Client: The target is a glutaredoxin domain-containing protein from Sordariomycetes fungi. Its site sets two tyrosines, a cysteine and a proline among polar and charged residues. How can a nanobody cover those rings while satisfying the polar groups around them?

The target sequence is: MAEISQKVQQIIDDNAVVVFSKSYCPYCRQTKKTLDDLNTVYELLELDQIRMFSSSSSEQVLTAAADGSDIQDALEVISGQRTVPNVYIKQKHIGGNSDVQSLKSAGKLQNLLKEAGAVKAAKL

The starting nanobody is: QVQLQESGGGLVQAGGSLRLSCVASGRIDDNDAFVWFRQAPGKERKFVAAIDLTETTYAESVKGRFTISRDNAKNTVHLQMNSLKPEDTAVYYCHSLDDMRRAEYWGKGTQVTVSS

Co-folded model of the target and the binder:
């Protein structure tokens, strides 16, 4: 538990934007689409796939010590939120899809992403 | 609190069809998402299909054969299962997700058995 929480916190600290996700979750897909449409660079952890398939270096850091449920338990301790999507921007807990969509609707999301340095340059 | 009750399972011959229903009761929002999972004996629970307001997704093994749909007036989610195969034999679970309340719920499951 303490070791998993430290690794999760390190992932949050090392990345401008982190999305803790499950690949089947419709809310997670909506969050990813919103960030993709804004050309966002984000670290993605698919918690339902961590022990079977890891697509990021952050997932690979966790695979030896934890499954997705262990990571959700750690996130609940760190952020107060166990559910996915669980989104961080510049080490700040943003929340779930409804919180991301609220920031977008308020016209604040793009600026937060730019201030975090998370917006890609023009696509090559 | 949300309660989920699945129905419509049973025994069917290969090539046949079944329609599963999941009735949700309690505090339900049109924006809630629903997922069908299944668990074969001795296997891990696997994703089958998901639906939010209007968008649907499917596991590759069921694409073209299964259709998830939603009747918001009745707080019911359906899984239409066509061209059933013995490999579809499993307990099917309804799962609901509420992003705003940060909550998730599971039904008790319904058995589907496909005989050759």
């Amino acid at each position: 538990m303490a070791e998993i929480s430290q690794k999760v916190q390190q992932i949050i600290d090392d990345n401008a934007v982190v999305v803790f996700s499950k690949s089947y979750c419709p809310y997670c897909r909506q969050t990813k689409k919103t960030l993709d449409d804004l050309n966002t660079v984000y670290e993605l952890l698919e918690l339902d796939q961590i022990r079977m398939f890891s697509s990021s270096s952050s997932e690979q850091v966790l695979t030896a010590a934890a499954d997705g449920s262990d990571i959700q338990d750690a996130l609940e301790v760190i952020s107060g939120q166990r559910t996915v999507p669980n989104v961080y921007i510049k080490q700040k807990h943003i929340g779930g899809n409804s919180d991301v969509q609220s920031l977008k609707s308020a016209g604040k999301l793009q600026n937060l992403l730019k201030e975090a340095g998370a917006v890609k340059a023009a696509k090559l | 609190q949300v309660q989920l009750q699945e129905s419509g399972g049973g025994l069917v011959q290969a090539g046949g069809s079944l329609r599963l229903s999941c009735v949700a009761s309690g505090r339900i929002d049109d924006n809630d998402a629903f997922v069908w999972f299944r668990q074969a004996p001795g296997k891990e629970r696997k994703f089958v299909a998901a639906i939010d307001l209007t968008e649907t997704t499917y596991a590759e093994s069921v694409k073209g054969r299964f259709t998830i749909s939603r009747d918001n007036a009745k707080n019911t989610v359906h899984l239409q299962m066509n061209s059933l195969k013995p490999e579809d034999t499993a307990v099917y679970y309804c799962h609901s997700l509420d992003d705003m309340r940060r909550a998730e719920y599971w039904g008790k499951g319904t058995q589907v058995t496909v005989s050759s």

Consultant: That depends on each position, since burying a polar group costs energy unless it finds a partner. All structures and outcomes here are computed, with no experimental measurement behind them. Numbering runs sequentially along each chain, without an antibody scheme, and every replacement is in the binder.

Client: Is the D98L variant, in CDR3, going to bind the target worse?

Consultant: Yes, worse, by prediction. Binder D98 only grazes target Y27, yet with leucine the model finds no reliable binding arrangement. So slight a contact doesn't explain the loss. The starting design remains the running best.

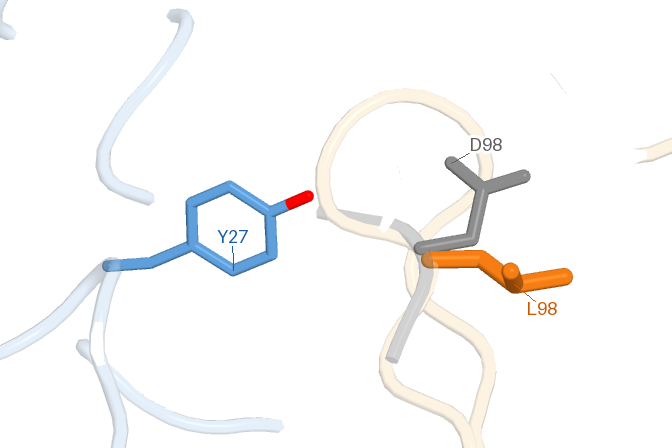
The D98L replacement beside target Y27, with the old side chain gray, the new one orange and the target blue. In every panel, a dashed line is a polar contact in that particular model; the discussion ignores those that don't recur across predictions.

Client: Can you tell me whether binding gets worse or better with M100A, also in CDR3?

Consultant: Most likely neither. Methionine and alanine both just brush target S98, so shortening the side chain probably sacrifices little. A salt bridge appears between binder D52 and target R29 without a predicted benefit, and M100 stays.

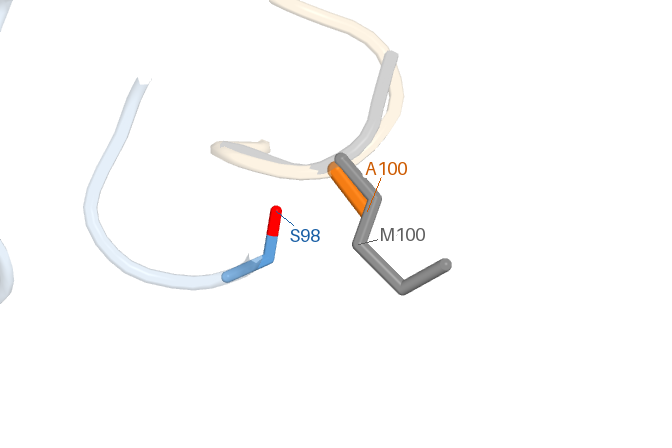
M100A shown with target S98.

Client: True or false: the CDR3 variant L97Y binds less tightly than the running best does.

Consultant: True, it is predicted to bind less tightly. Tyrosine keeps leucine's packing and backbone hydrogen bond with target Y27, and adds packing and a hydrogen bond with target T83. However, binder T57 loses contact with target R29. The bulky ring may shift the nanobody at a cost that outweighs the additions, so L97 stays.

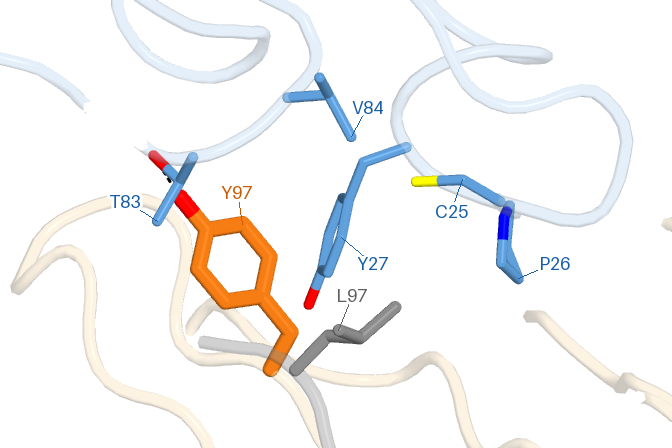
L97Y among target C25, P26, Y27, T83 and V84.

Client: Good or bad for binding: D99W with A103L, both in CDR3?

Consultant: Bad, with a large predicted loss. Binder D99 lies against target Y27 and N97, and hydrogen-bonds to the backbone of target N97 and S98 and to the S98 side chain. Binder A103 hardly reaches target T83. The new design has no dependable placement and is dropped. Losing the aspartate's bonds is a plausible cause, though this pair doesn't separate the two effects.

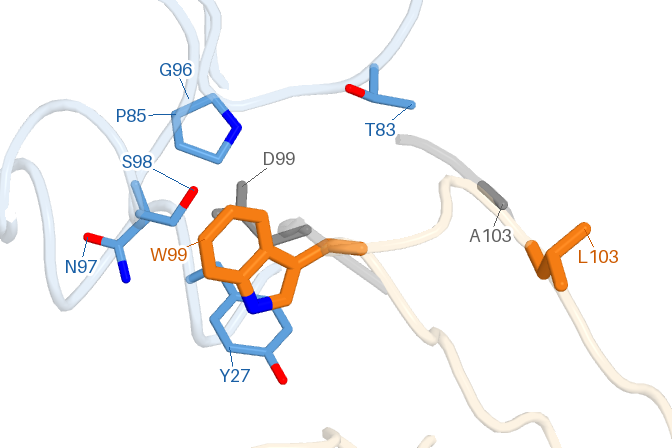
D99W and A103L with target Y27, T83, N97, S98 and nearby residues.

Client: Tag the design combining T57R in CDR2 and R102A in CDR3 as better, worse or a tie.

Consultant: Worse, as modelled, so neither is kept. Binder T57 rests against target R29, while binder R102 contacts target Q81 and T83 and forms a salt bridge with the target's own D99. The variant yields no trustworthy complex. Placing a positive charge near R29 could hurt, as could removing the bridge.

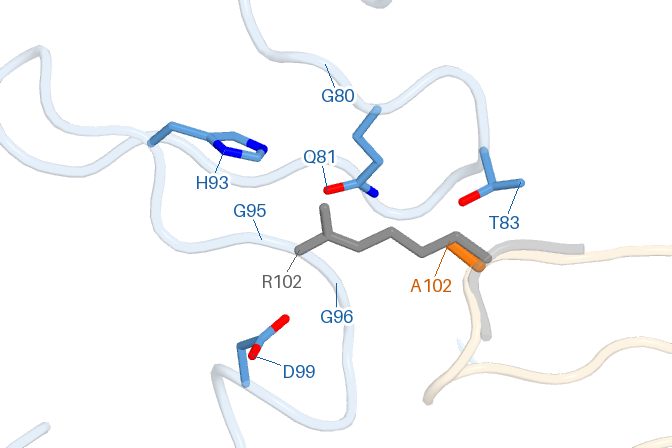
R102A with target Q81, T83, D99 and their neighbours.

Client: Should I51L, in CDR2, go into the affinity-maturation round?

Consultant: It's optional, as predicted binding seems unaffected. Both isomers make only glancing contact with target P26, so moving the branch point probably changes little at the interface. The running best keeps I51.

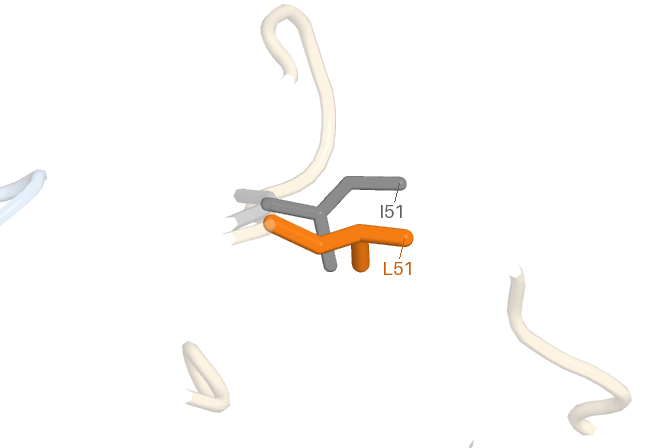
I51L, with no target residue near enough to be drawn.

Client: Is the design with D32S in CDR1 and E55W in CDR2 going to bind worse?

Consultant: No, about equally, the model suggests. Binder position 32 skims target Y27 either way. Binder E55 has no lasting contact, whereas tryptophan lies against target P26 and R29. Binder D99 also gains target G96, but binder T57 loses R29, so the gains and the loss may offset each other. Neither replacement is carried forward.

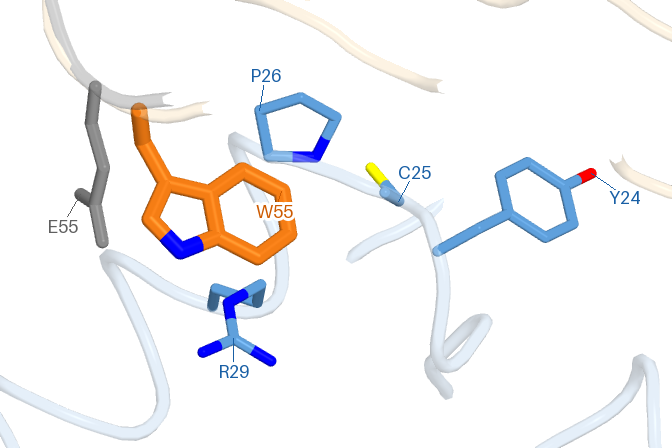
E55W near target Y24, C25, P26 and R29.

Client: Does binding get worse or better with D52L and T57Y together in CDR2?

Consultant: Better, most likely. Binder D52 touches target P26 and hydrogen-bonds to target Q30. Leucine gives up that bond but packs against P26, Y27 and Q30, while tyrosine keeps threonine's contact with target R29. A nonpolar side chain may suit the proline and tyrosine rings better than a carboxylate that must shed water, though either replacement could supply the predicted gain. This design becomes the running best.

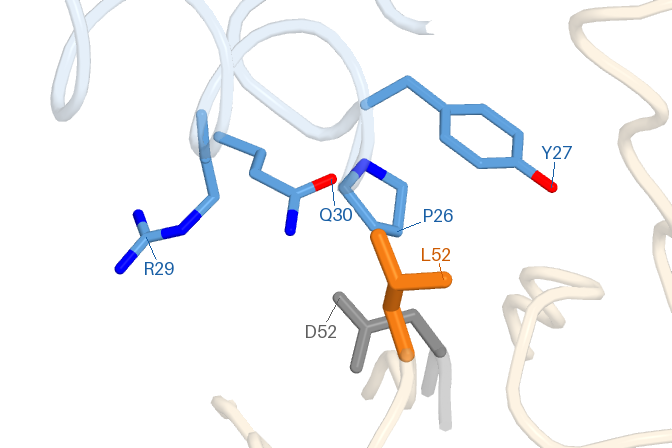
D52L with target P26, Y27, R29 and Q30.

Client: True or false: adding L52M and Y57F makes it bind less tightly than the running best.

Consultant: False; computed binding is roughly equal. Methionine covers the same three target residues as leucine. Phenylalanine keeps target R29 and adds P26, and binder L97 reaches target C25. This suggests that similar side chains are tolerated here and that the tyrosine hydroxyl is dispensable. L52 and Y57 stay.

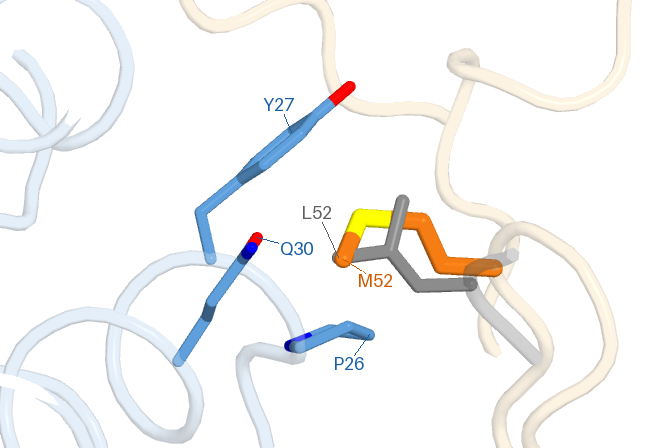
L52M beside target P26, Y27 and Q30.

Client: Good or bad for binding: A33F in CDR1 with Y57W in CDR2?

Consultant: Bad, by prediction. Binder A33 sits against target P26 and Y27, with a backbone hydrogen bond to Y27. Phenylalanine extends the packing to target Y24 and C25 but loses that bond, while tryptophan adds target P26 to R29. Binder L97 and E104 gain target T83, and E104 forms a salt bridge with target R82. Yet binder L97 loses its backbone bond to target Y27, and binder D99 its bond to the target S98 side chain. The added bulk may pull these hydrogen bonds out of alignment. Both replacements are dropped.

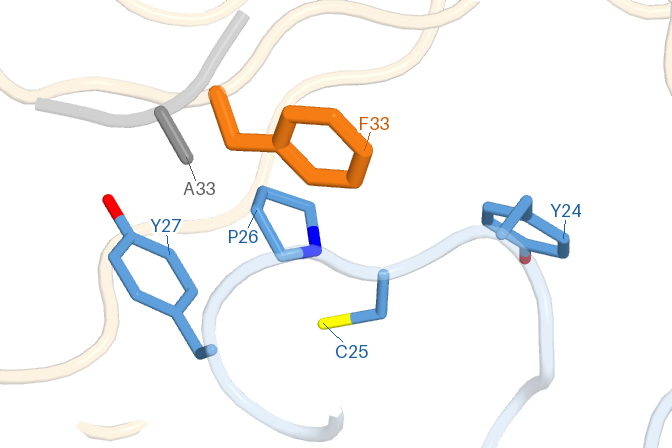
A33F with target Y24, C25, P26 and Y27.

Client: Which tag fits D99M alone: better, worse or tie?

Consultant: Worse, and by a wide computed margin. Methionine cannot reproduce the carboxylate's hydrogen bonds to target N97 and S98, and no convincing complex emerges. Those residues begin a helix, where exposed backbone amides typically welcome a negative charge, which may explain the preference. Binder D99 stays.

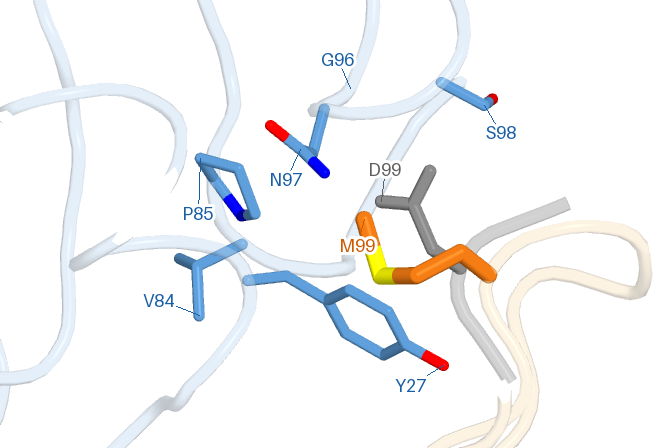
D99M laid onto the earlier design's pose, with target Y27, G96, N97, S98 and nearby residues.

Client: Does M100L belong in the affinity-maturation round?

Consultant: It's optional; modelled binding seems unchanged. Leucine settles against target S98, which methionine only grazes. Since alanine also makes little difference, this CDR3 side chain appears to contribute little. M100 is retained.

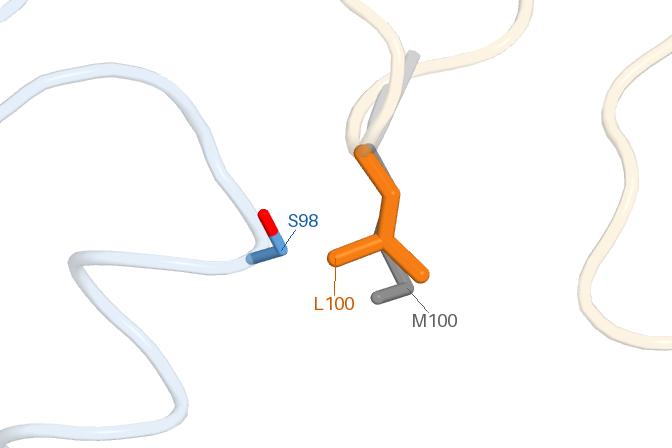
M100L beside target S98.

Client: Is the L97V and D99W design going to bind worse?

Consultant: Yes, far worse, according to the prediction. Both original CDR3 residues contact target Y27, and the aspartate also bonds to target N97 and S98. The variant cannot be placed reliably and is discarded. Given D99M, losing the aspartate could be enough, which leaves valine's share unknown.

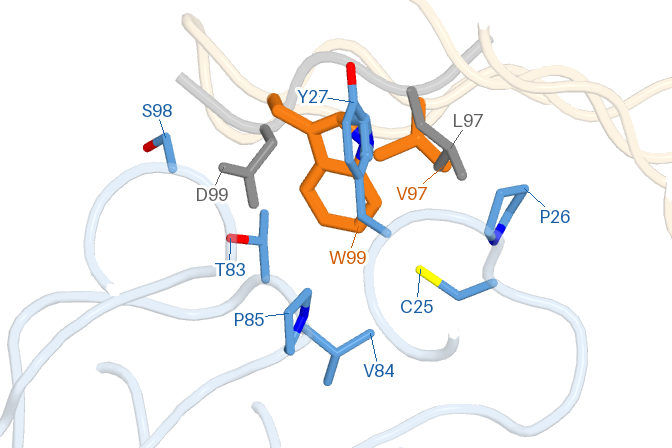
D99W and L97V with target C25, P26, Y27, S98 and surrounding residues.

Client: And with L97K, does binding get worse or better?

Consultant: Worse, most likely. Lysine retains leucine's packing and backbone hydrogen bond with target Y27, so the contacts don't explain it. One possibility is the cost of partly burying a charge without a partner. The running best is unchanged.

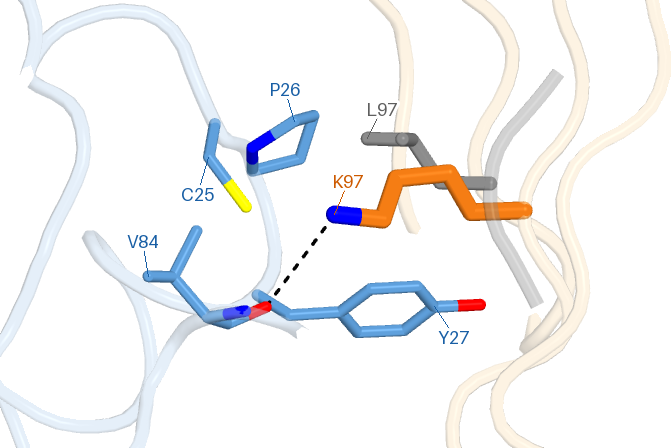
L97K among target C25, P26, Y27 and V84.

Client: True or false: A50V in CDR2 with H95F in CDR3 binds less tightly than the running best.

Consultant: False; binding is expected to be roughly equal. Valine meets target P26 just as alanine does, and phenylalanine, like histidine, scarcely reaches target Y24. Binder E104 picks up target T83, but the replaced residues find no new partners, and neither replacement is kept.

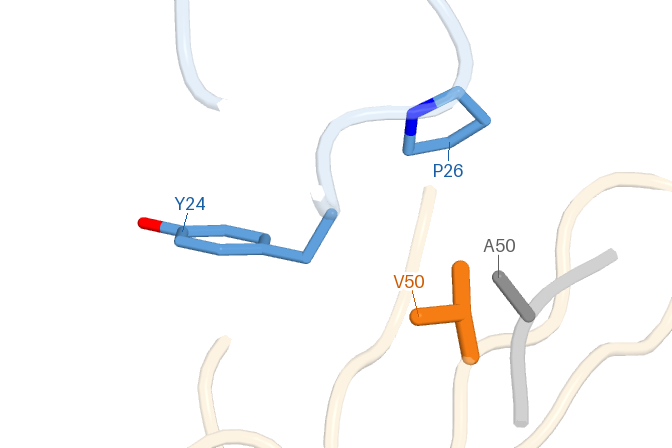
A50V with target Y24 and P26.

Client: Good or bad for binding: L97M?

Consultant: Good, as modelled. Methionine preserves the packing and backbone hydrogen bond with target Y27 and also reaches target Y24 and C25, while binder D99 gains target G96. A flexible, unbranched, neutral chain may fit here without tyrosine's bulk or lysine's charge. L97M joins D52L and T57Y in the running best.

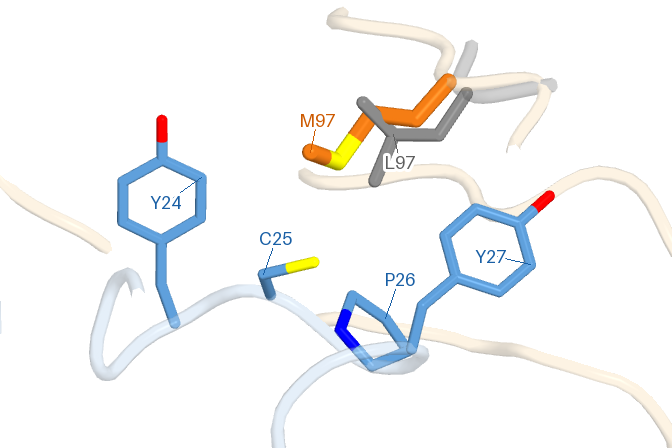
L97M with target Y24, C25, P26 and Y27.

Client: Tag the design with M97V and D99Q: better, worse or tie.

Consultant: Worse, by prediction. Valine loses target Y24, C25 and the backbone bond, and only brushes Y27. Binder V35 also loses target Y24. Glutamine still touches target Y27 and hydrogen-bonds to target N97 and the S98 backbone, but lacks aspartate's charge and its bond to the S98 side chain. Those surviving bonds may explain a milder loss than with methionine or tryptophan at binder position 99. Either replacement could be responsible, and neither is kept.

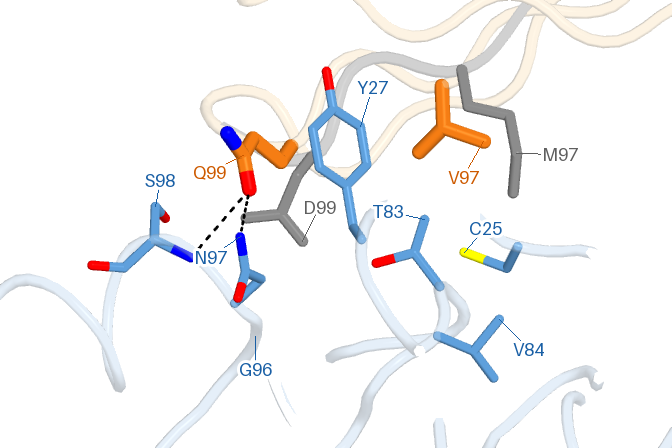
D99Q and M97V with target C25, Y27, G96, N97, S98 and nearby residues.

Client: Should N31D in CDR1 and R102Y in CDR3 go into the affinity-maturation round?

Consultant: Yes; together they seem to boost predicted binding, and both enter the running best. Binder position 31 keeps its backbone hydrogen bond to target Y27. Tyrosine retains arginine's contact with target Q81, gives up T83, and trades the salt bridge with target D99 for a hydrogen bond. Binder E104 now lies against target T83 and forms a salt bridge with target R82, while binder L52 loses target Q30. Removing a positive charge near R82 might help, but neither replacement is tested alone.

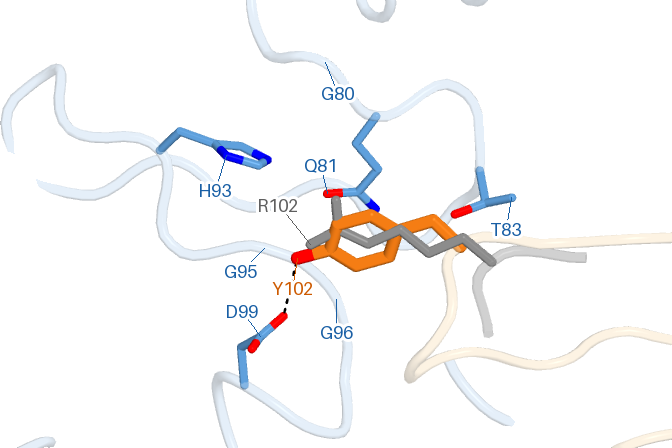
R102Y with target Q81, T83, D99 and their neighbours.

Client: Which design is best overall?

Consultant: The one carrying N31D, D52L, T57Y, L97M and R102Y. It is predicted to bind far better than the start, and its interface is modelled with confidence.

Its sequence is: QVQLQESGGGLVQAGGSLRLSCVASGRIDDDDAFVWFRQAPGKERKFVAAILLTETYYAESVKGRFTISRDNAKNTVHLQMNSLKPEDTAVYYCHSMDDMRYAEYWGKGTQVTVSS

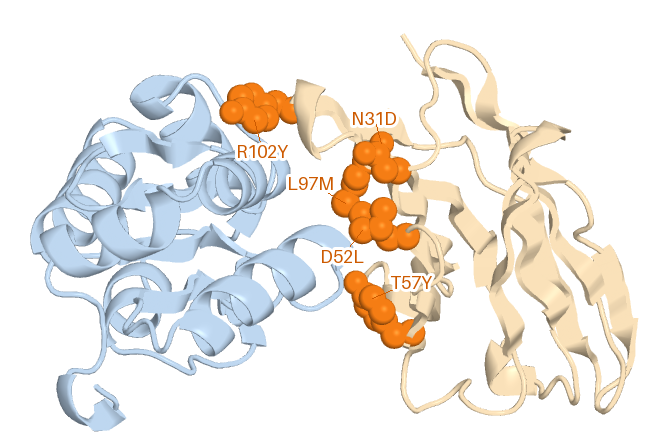
The whole final complex, with the target pale blue, the binder pale orange and side chains that differ from the start as orange spheres.

Client: What does this target want from a binder?

Consultant: The predictions favor fitted nonpolar cover for the target stretch from Y24 to Y27. Binder V35, F37 and F47 meet target Y24, binder A33, A50, L52 and Y57 meet target P26, and binder positions 31, 33 and 97 make backbone hydrogen bonds with target Y27. Methionine is the best of the residues tried at binder position 97. In CDR2, the favored pairing is leucine or methionine at 52 with tyrosine or phenylalanine at 57.

At the polar edge, they favor aspartate at binder position 99, bonded to target N97 and S98. They also favor binder D31 and Y102 together, with Y102 bonding to target D99 and binder E104 pairing with target R82.

On the binder, they argue most strongly against hydrophobic residues at 99, and also against tyrosine or lysine at 97, leucine at 98, and the pairs A33F with Y57W, T57R with R102A, and M97V with D99Q. Extra contacts alone don't ensure better predicted binding, and every favored design preserves the hydrogen bonds to target Y27, N97 and S98.